Designing a minibinder against a bacterial acyl carrier protein

Our target was a bacterial acyl carrier protein, with this sequence: MDKNDVKARVKKVIAQVLNLDEAEIGDNANFVFDLGADSRQSLELVAAFEEEFDIEMDEDKALEVQNVADAVEFIAQYLD

The binder started out as: SMTLAEKLKQDPEAKERAVKIFDESVQDAVDFIADAIENGDISEETLHMAKVKLIMVGAMPKSLEQMAQQKADLIEAIKNEQ

Folding the sequences together gives this model.
């Protein structure tokens, strides 16, 4: 699996759900503190990641993920 | 690209904003739960969102540990001047 591809797709999903420009999403951006995600948007992000990658994640653990880099690593675990 | 911890070290006003965001997130969760209790709302959707809010608030302290360490360092410096 190509983590650069995973990262690009993660940023695409974030941009769509949070209504942001992909270029504004840093590799280590914090979903709440940097990107302004609220609780409903965070739940929507989990569902959107599941759809993008065709995976089923542990929602509670996914919601504990705080930033883009950790989201890439968390999602990558499901793609082995 | 910089982590939140690195940003907080380089920008003291970012630290204040992060604390404010955390406090507001805690208050939002408390208000949501209090409103649900007041209205007797135990629907699955309301309980799910309450859980989501609590998980998110619970995860935020890792990002704020740097700020707490700075407070502890300051308190220790004051004690060592006595």
């Amino acid at each position: 699996m190509d983590k650069n591809d995973v990262k690009a797709r993660v940023k695409k999903v974030i941009a769509q759900v949070l209504n942001l420009d992909e270029a504004e999403i840093g590799d280590n951006a914090n979903f709440v503190f940097d990107l302004g995600a609220d609780s409903r948007q965070s739940l929507e992000l989990v569902a959107a990641f599941e759809e993008e990658f065709d995976i089923e994640m542990d929602e509670d653990k996914a919601l504990e993920v705080q930033n883009v880099a950790d989201a890439v690593e968390f999602i990558a675990q499901y793609l082995d | 690209s910089m982590t939140l911890a690195e940003k907080l070290k380089q920008d003291p006003e970012a630290k204040e904003r992060a604390v404010k965001i955390f406090d507001e997130s805690v208050q939002d969760a408390v208000d949501f739960i209090a409103d649900a209790i007041e209205n007797g709302d135990i629907s699955e959707e309301t309980l799910h969102m309450a859980k989501v809010k609590l998980i998110m608030v619970g995860a935020m302290p890792k990002s704020l540990e740097q700020m707490a360490q700075q407070k502890a360092d300051l308190i220790e410096a004051i004690k060592n001047e006595q």

Every structure and every effect on binding described here was predicted by computer rather than measured in a laboratory.

With Ile55→Tyr in place, the first design was predicted to bind far worse than the starting binder, our initial reference. Ile55, on the binder's second helix, had rested against the target's Asp60, Leu63 and Glu64. With tyrosine there was no reliable placement of the binder, so the ring was probably too bulky. The swap was dropped.

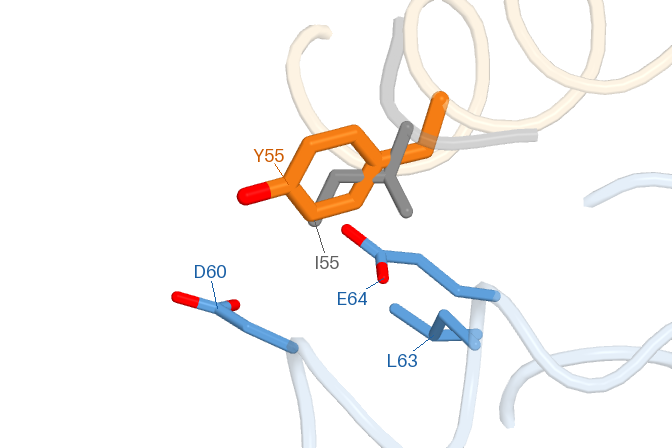
Ile55→Tyr beside target Asp60, Leu63 and Glu64, with the old side chain in gray, the new one in orange and target residues in blue. Only one of the repeated predictions is pictured each time, with dashes for its possible hydrogen bonds; the discussion ignores those that don't recur across predictions.

With Lys15→Gln/Ser63→Thr/Met67→Tyr, predicted affinity improved, and this design became the reference. The contacts did not explain why. Binder positions 15 and 67 had no consistent partner before or after, position 63 lost its hydrogen bond to target Gln66, and binder Lys53 went from hydrogen bonding with target Ser39 to simply leaning on it.

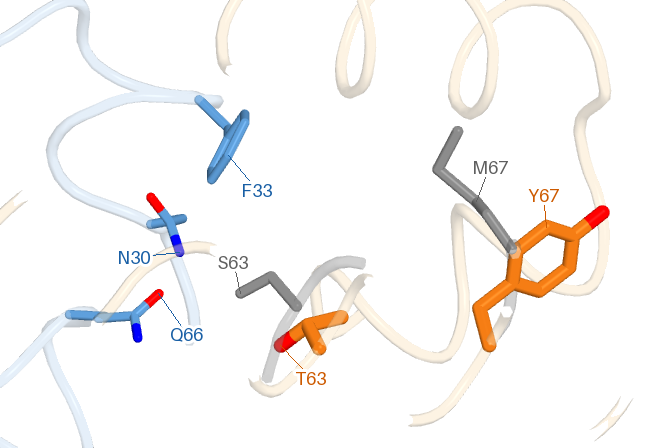
Ser63→Thr/Met67→Tyr with target Asn30, Phe33 and Gln66.

Ala59→Asn gave a binder modelled as far looser than the reference. On the second helix, Ala59 had sat against target Glu64 while its backbone hydrogen bonded to target Gln66. Asparagine still touched Glu64 and bonded to the backbone of target Leu63, but the backbone bond to Gln66 disappeared. A small side chain may be what lets the helix approach so closely.

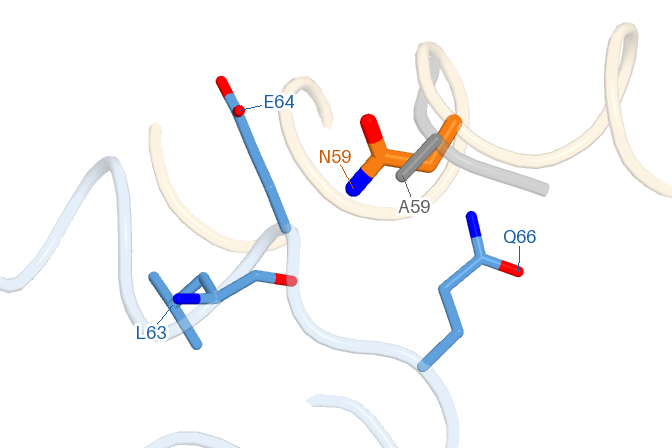
Ala59→Asn with target Leu63, Glu64 and Gln66.

Bearing Ala18→Ser/Ile55→Tyr/Gly58→Lys, the binder was expected to bind much less strongly. Ala18, on the first helix, had lain against target Phe33, which the more polar serine only grazed. Tyr55 kept target Asp60 but lost Leu63, and position 58 stayed out of contact. Tyrosine was the natural suspect, given its earlier showing, although the other swaps may have contributed.

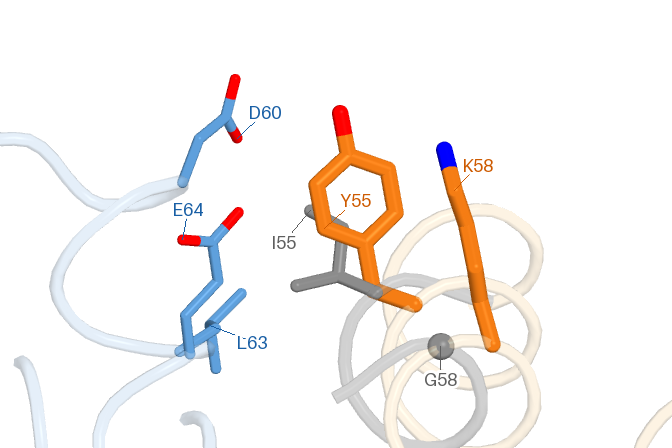
Ile55→Tyr/Gly58→Lys with target Asp60, Leu63 and Glu64.

By the model's reckoning, Ile55→Tyr alone made a far weaker binder than the current reference. Isoleucine had fitted against target Asp60 and Leu63, whereas the tyrosine design could not be positioned with any certainty. So this swap needed no help to cause a large loss.

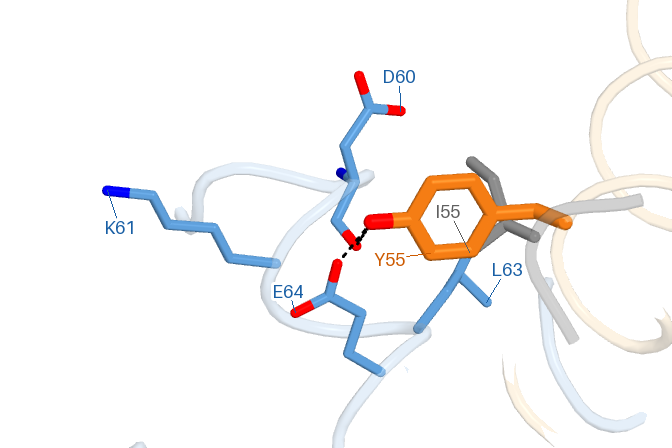
Ile55→Tyr with target Asp60, Lys61, Leu63 and Glu64.

With Lys53→Thr/Met56→Tyr/Met60→Ala in the second helix, predicted binding was far worse. In the reference, Lys53 touched target Ser39, Met56 covered target Ser39 and Ser42, and Met60 reached target Val32 and Phe33. No dependable complex emerged afterwards. A rigid ring at 56 might have crowded the target, and alanine at 60 might have left a gap, but the effects could not be separated.

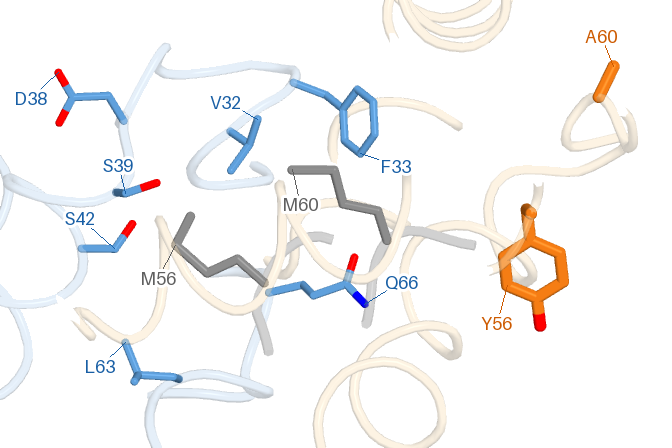
Met56→Tyr/Met60→Ala laid onto the reference's pose, with target residues including Val32, Phe33, Ser39 and Ser42.

For Leu4→Lys/Ile21→Tyr/Ala59→His, computed affinity fell sharply. Leu4 had touched target Phe33, and lysine let go of it, while Tyr21 kept isoleucine's contact with that ring and added target Val32. His59 formed a hydrogen bond to target Glu64 but, like asparagine, lost the backbone bond to target Gln66. The new contacts apparently did not repay the losses.

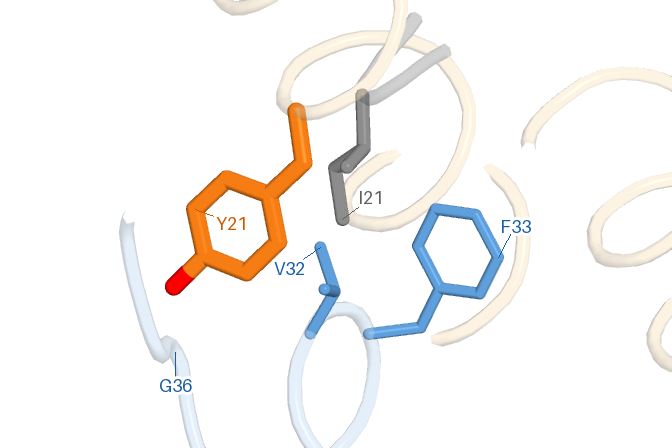
Ile21→Tyr with target Val32, Phe33 and Gly36.

His48→Leu left the binder looser than the reference in the prediction. His48, on the second helix, had done two jobs, nestling against target Leu43 and hydrogen bonding to target Glu59. Leucine kept the first but had no polar group for the second, which suggested that the bond to Glu59 was worth having.

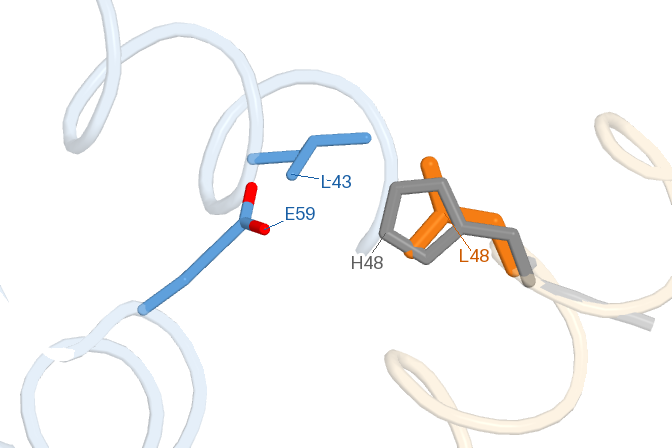
His48→Leu with target Leu43 and Glu59.

Carrying Ala18→Val/Met49→Asp/Met56→His, the binder was predicted to bind less strongly. Val18 still met target Phe33, but Asp49 gave up methionine's hold on target Ser39 and Arg40, and His56 lay against target Asp38 and Ser39 instead of Ser39 and Ser42. The whole binder shifted, too. An acid near an arginine might sound attractive, yet no steady salt bridge formed, perhaps because aspartate was too short.

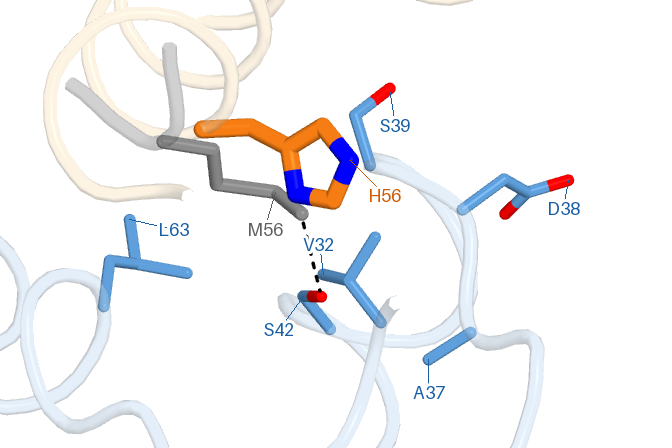
Met56→His with target residues including Asp38, Ser39 and Ser42.

The model judged Leu4→Glu/Ala18→Leu/Phe22→Trp a weaker binder than the reference. All of these first-helix positions lay near target Phe33. Glu4 lost leucine's contact with the ring, Leu18 preserved alanine's, and Trp22 lost even the glancing touch that phenylalanine had made. Poorer cover from this helix was one possible cause, although binder Tyr67 now reached target Asn30 and Phe33.

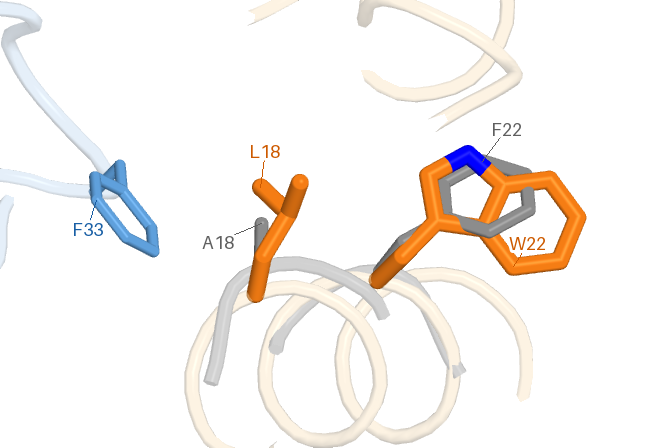
Ala18→Leu/Phe22→Trp with target Phe33.

With Thr3→Ser/Met49→His/Ala59→Glu in place, the binder was expected to bind far worse. Thr3, in the opening loop, had touched target Asn28, Met49 had met target Ser39 and Arg40, and Ala59 had engaged target Glu64 and Gln66. The new arrangement was too uncertain to read. One plausible problem was a larger, negatively charged residue at 59 right beside Glu64.

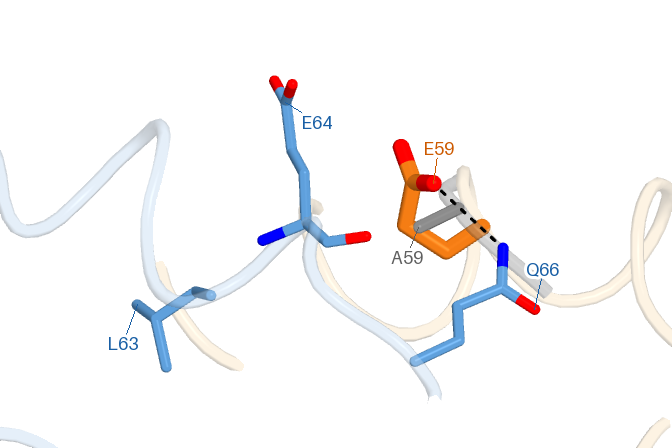
Ala59→Glu with target Leu63, Glu64 and Gln66.

With Leu4→His/Met49→Glu/Ile55→His, predicted affinity dropped far below that of the reference. Each swap put a polar group where a hydrophobic side chain had met the target: Leu4 at its Phe33, Met49 at its Ser39 and Arg40, and Ile55 at its Asp60 and Leu63. No convincing binding mode remained, possibly because so much greasy surface went at once.

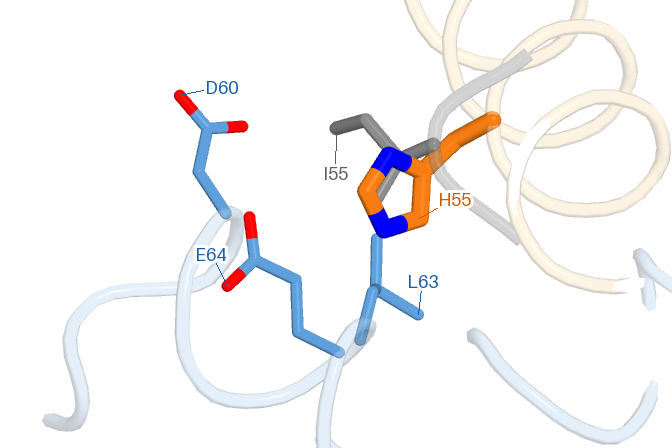
Ile55→His with target Asp60, Leu63 and Glu64.

Ala14→Lys/His48→Tyr/Ala59→Asn was modelled as a much looser binder. Lys14 brushed target Asp34, where alanine had made no contact, and Tyr48 preserved both the packing with target Leu43 and the hydrogen bond to target Glu59. Asn59 touched target Gln66 but again lacked the backbone bond to it. Having been so costly alone, asparagine was the likeliest cause.

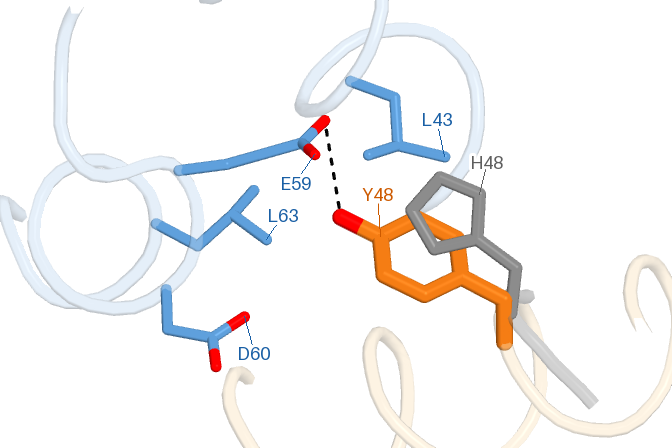
His48→Tyr with target Leu43, Glu59, Asp60 and Leu63.

Bearing only Ala14→Lys, the binder was predicted to bind more strongly, and it became the new reference. Neither residue at this first-helix position held a lasting contact with the target, so the benefit was presumably indirect. Binder Thr63 and Leu64 settled against target Phe33, and Thr63 hydrogen bonded to target Gln66, while binder Ser1 and Thr3 released target Asn28. An extra positive charge may also have suited this acidic target.

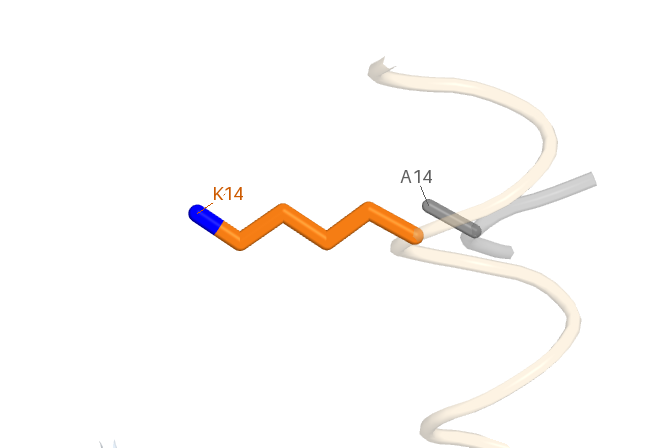
Ala14→Lys, with no target residue near enough to be drawn.

By the model's reckoning, Ile55→Tyr on this new reference was a far weaker binder. Isoleucine had been tucked against target Asp60, Leu63 and Glu64, and tyrosine once more left the binder without a trustworthy placement. The gain elsewhere had seemingly made no room for the ring.

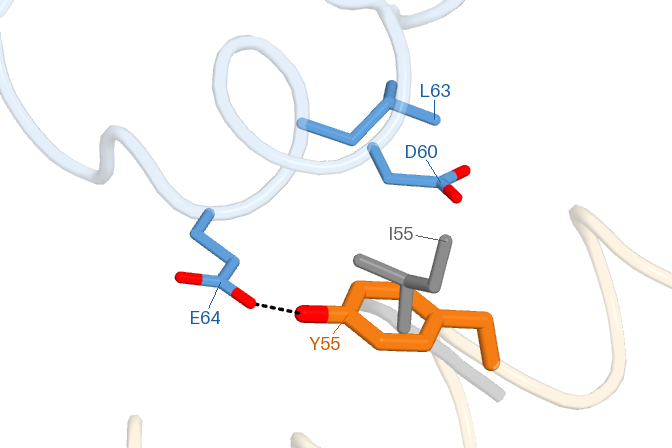
Ile55→Tyr with target Asp60, Leu63 and Glu64.

With Tyr67→Asp in place, computed binding was far worse. In this reference, Tyr67 on the second helix lay against target Phe33. Aspartate lost that contact, and binder Lys53 also slipped off target Ser39. Removing an aromatic partner for Phe33 and bringing a negative charge toward an acidic protein could both have mattered.

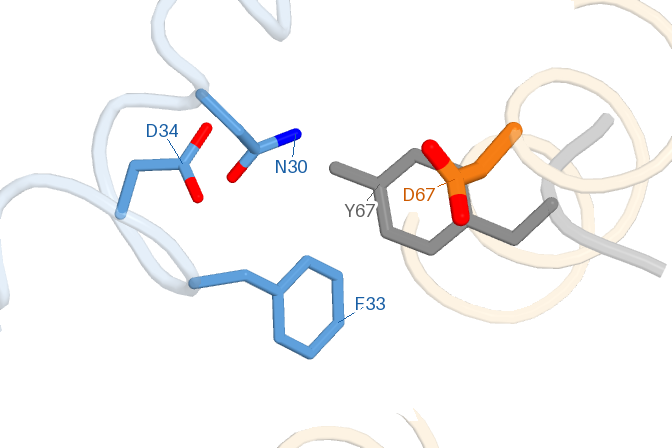
Tyr67→Asp with target Asn30, Phe33 and Asp34.

For His48→Leu/Ile55→Tyr/Ala59→Asn, predicted affinity was greatly diminished. The original residues had supplied the hydrogen bond to target Glu59, the packing around target Leu63 and the backbone bond to target Gln66. Each swap had been unfavorable alone, and together they yielded no credible complex.

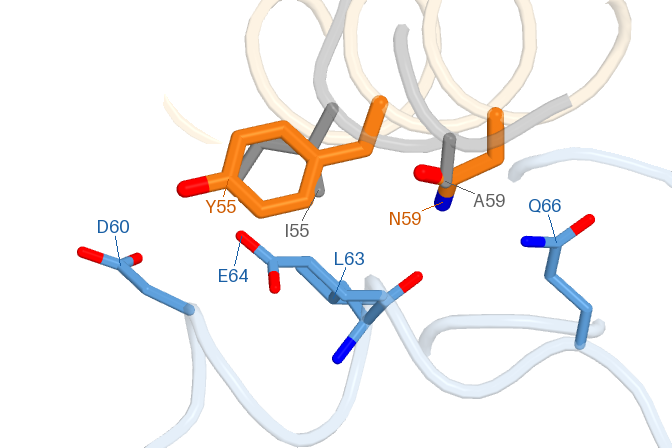
Ile55→Tyr/Ala59→Asn with target Asp60, Leu63, Glu64 and Gln66.

Ile21→Gln/Met56→Ile/Leu64→Phe came out of the prediction far looser than the reference. Gln21 kept target Phe33 and added Val32, though it brought a polar amide to a hydrophobic patch. Ile56 held target Ser39 but lost Ser42, Phe64 only skimmed the Phe33 ring that leucine had pressed against, and binder Val52 lost target Ser39. Several small misfits may have added up.

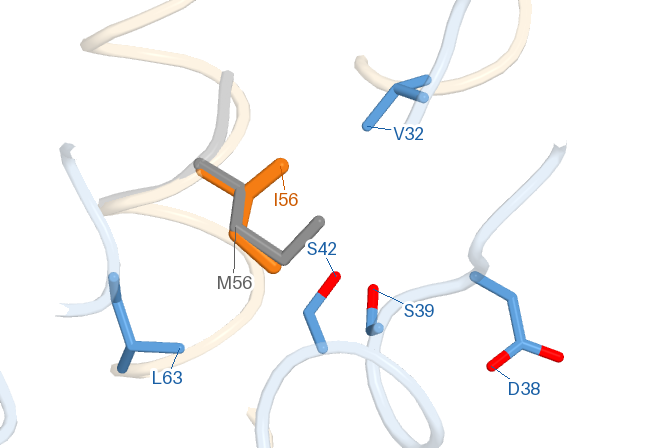
Met56→Ile with target residues including Asp38, Ser39 and Ser42.

Bearing Lys51→Asn/Lys53→Arg/Ile55→Met, the binder was expected to bind much less strongly. Along the second helix, Lys51 had formed a salt bridge with target Asp60, Lys53 had touched target Ser39, and Ile55 had met target Asp60, Leu63 and Glu64. The new contacts could not be established. Neutral asparagine cannot make that salt bridge, which offered one explanation, but none of these swaps was tested alone.

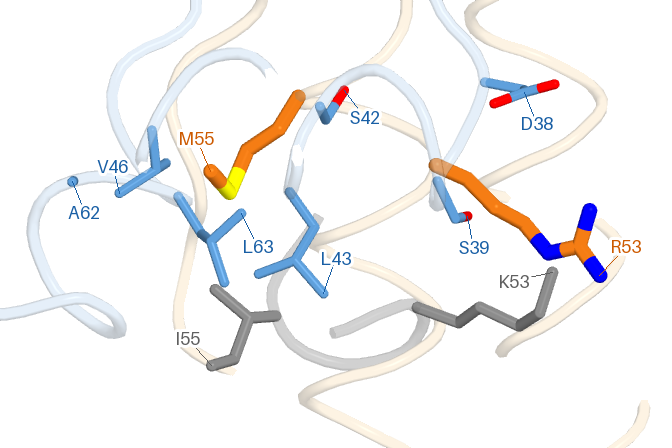
Lys53→Arg/Ile55→Met laid onto the reference's pose, with target residues including Ser39, Leu43 and Leu63.

The best design overall therefore carried Ala14→Lys/Lys15→Gln/Ser63→Thr/Met67→Tyr. It was predicted to bind far better than the starting binder, and its interface was modelled with confidence. Its sequence was: SMTLAEKLKQDPEKQERAVKIFDESVQDAVDFIADAIENGDISEETLHMAKVKLIMVGAMPKTLEQYAQQKADLIEAIKNEQ

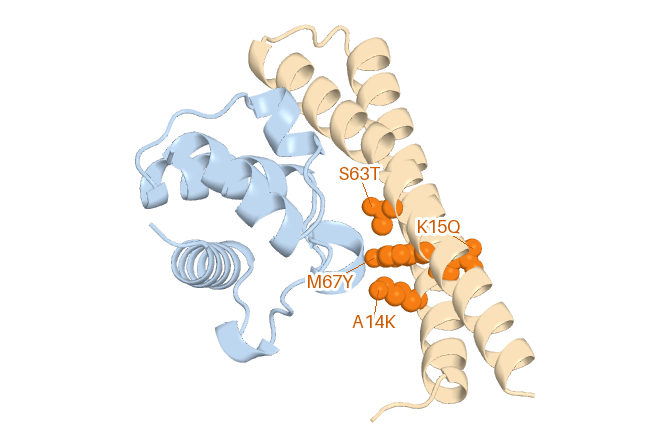
The whole final complex, with the target in pale blue, the binder in pale orange and the side chains that differ from the start as orange spheres.

So what did this target want from a binder? The predictions favored a hydrophobic surround for its Phe33, supplied by binder Ala18 and Ile21 on the first helix and Met60, Thr63, Leu64 and Tyr67 on the second. Along that second helix, they favored isoleucine at 55 against target Leu63, and a small alanine at 59 with its backbone bonded to target Gln66. Binder Met49, Val52, Lys53 and Met56 covered the region around target Ser39. The flexible methionines seemed well suited there, although they were only ever changed alongside other residues.

Toward the target's acids, the predictions favored a residue at binder position 48 that could both pack and hydrogen bond, as histidine did with target Leu43 and Glu59. The best design also kept its Lys51 paired with target Asp60, and lysine at 14 helped without any steady contact. The clearest things to avoid were tyrosine at 55, asparagine at 59, aspartate at 67 and, less severely, leucine at 48. More broadly, every design that replaced Ile55 or enlarged Ala59 was predicted to bind far worse.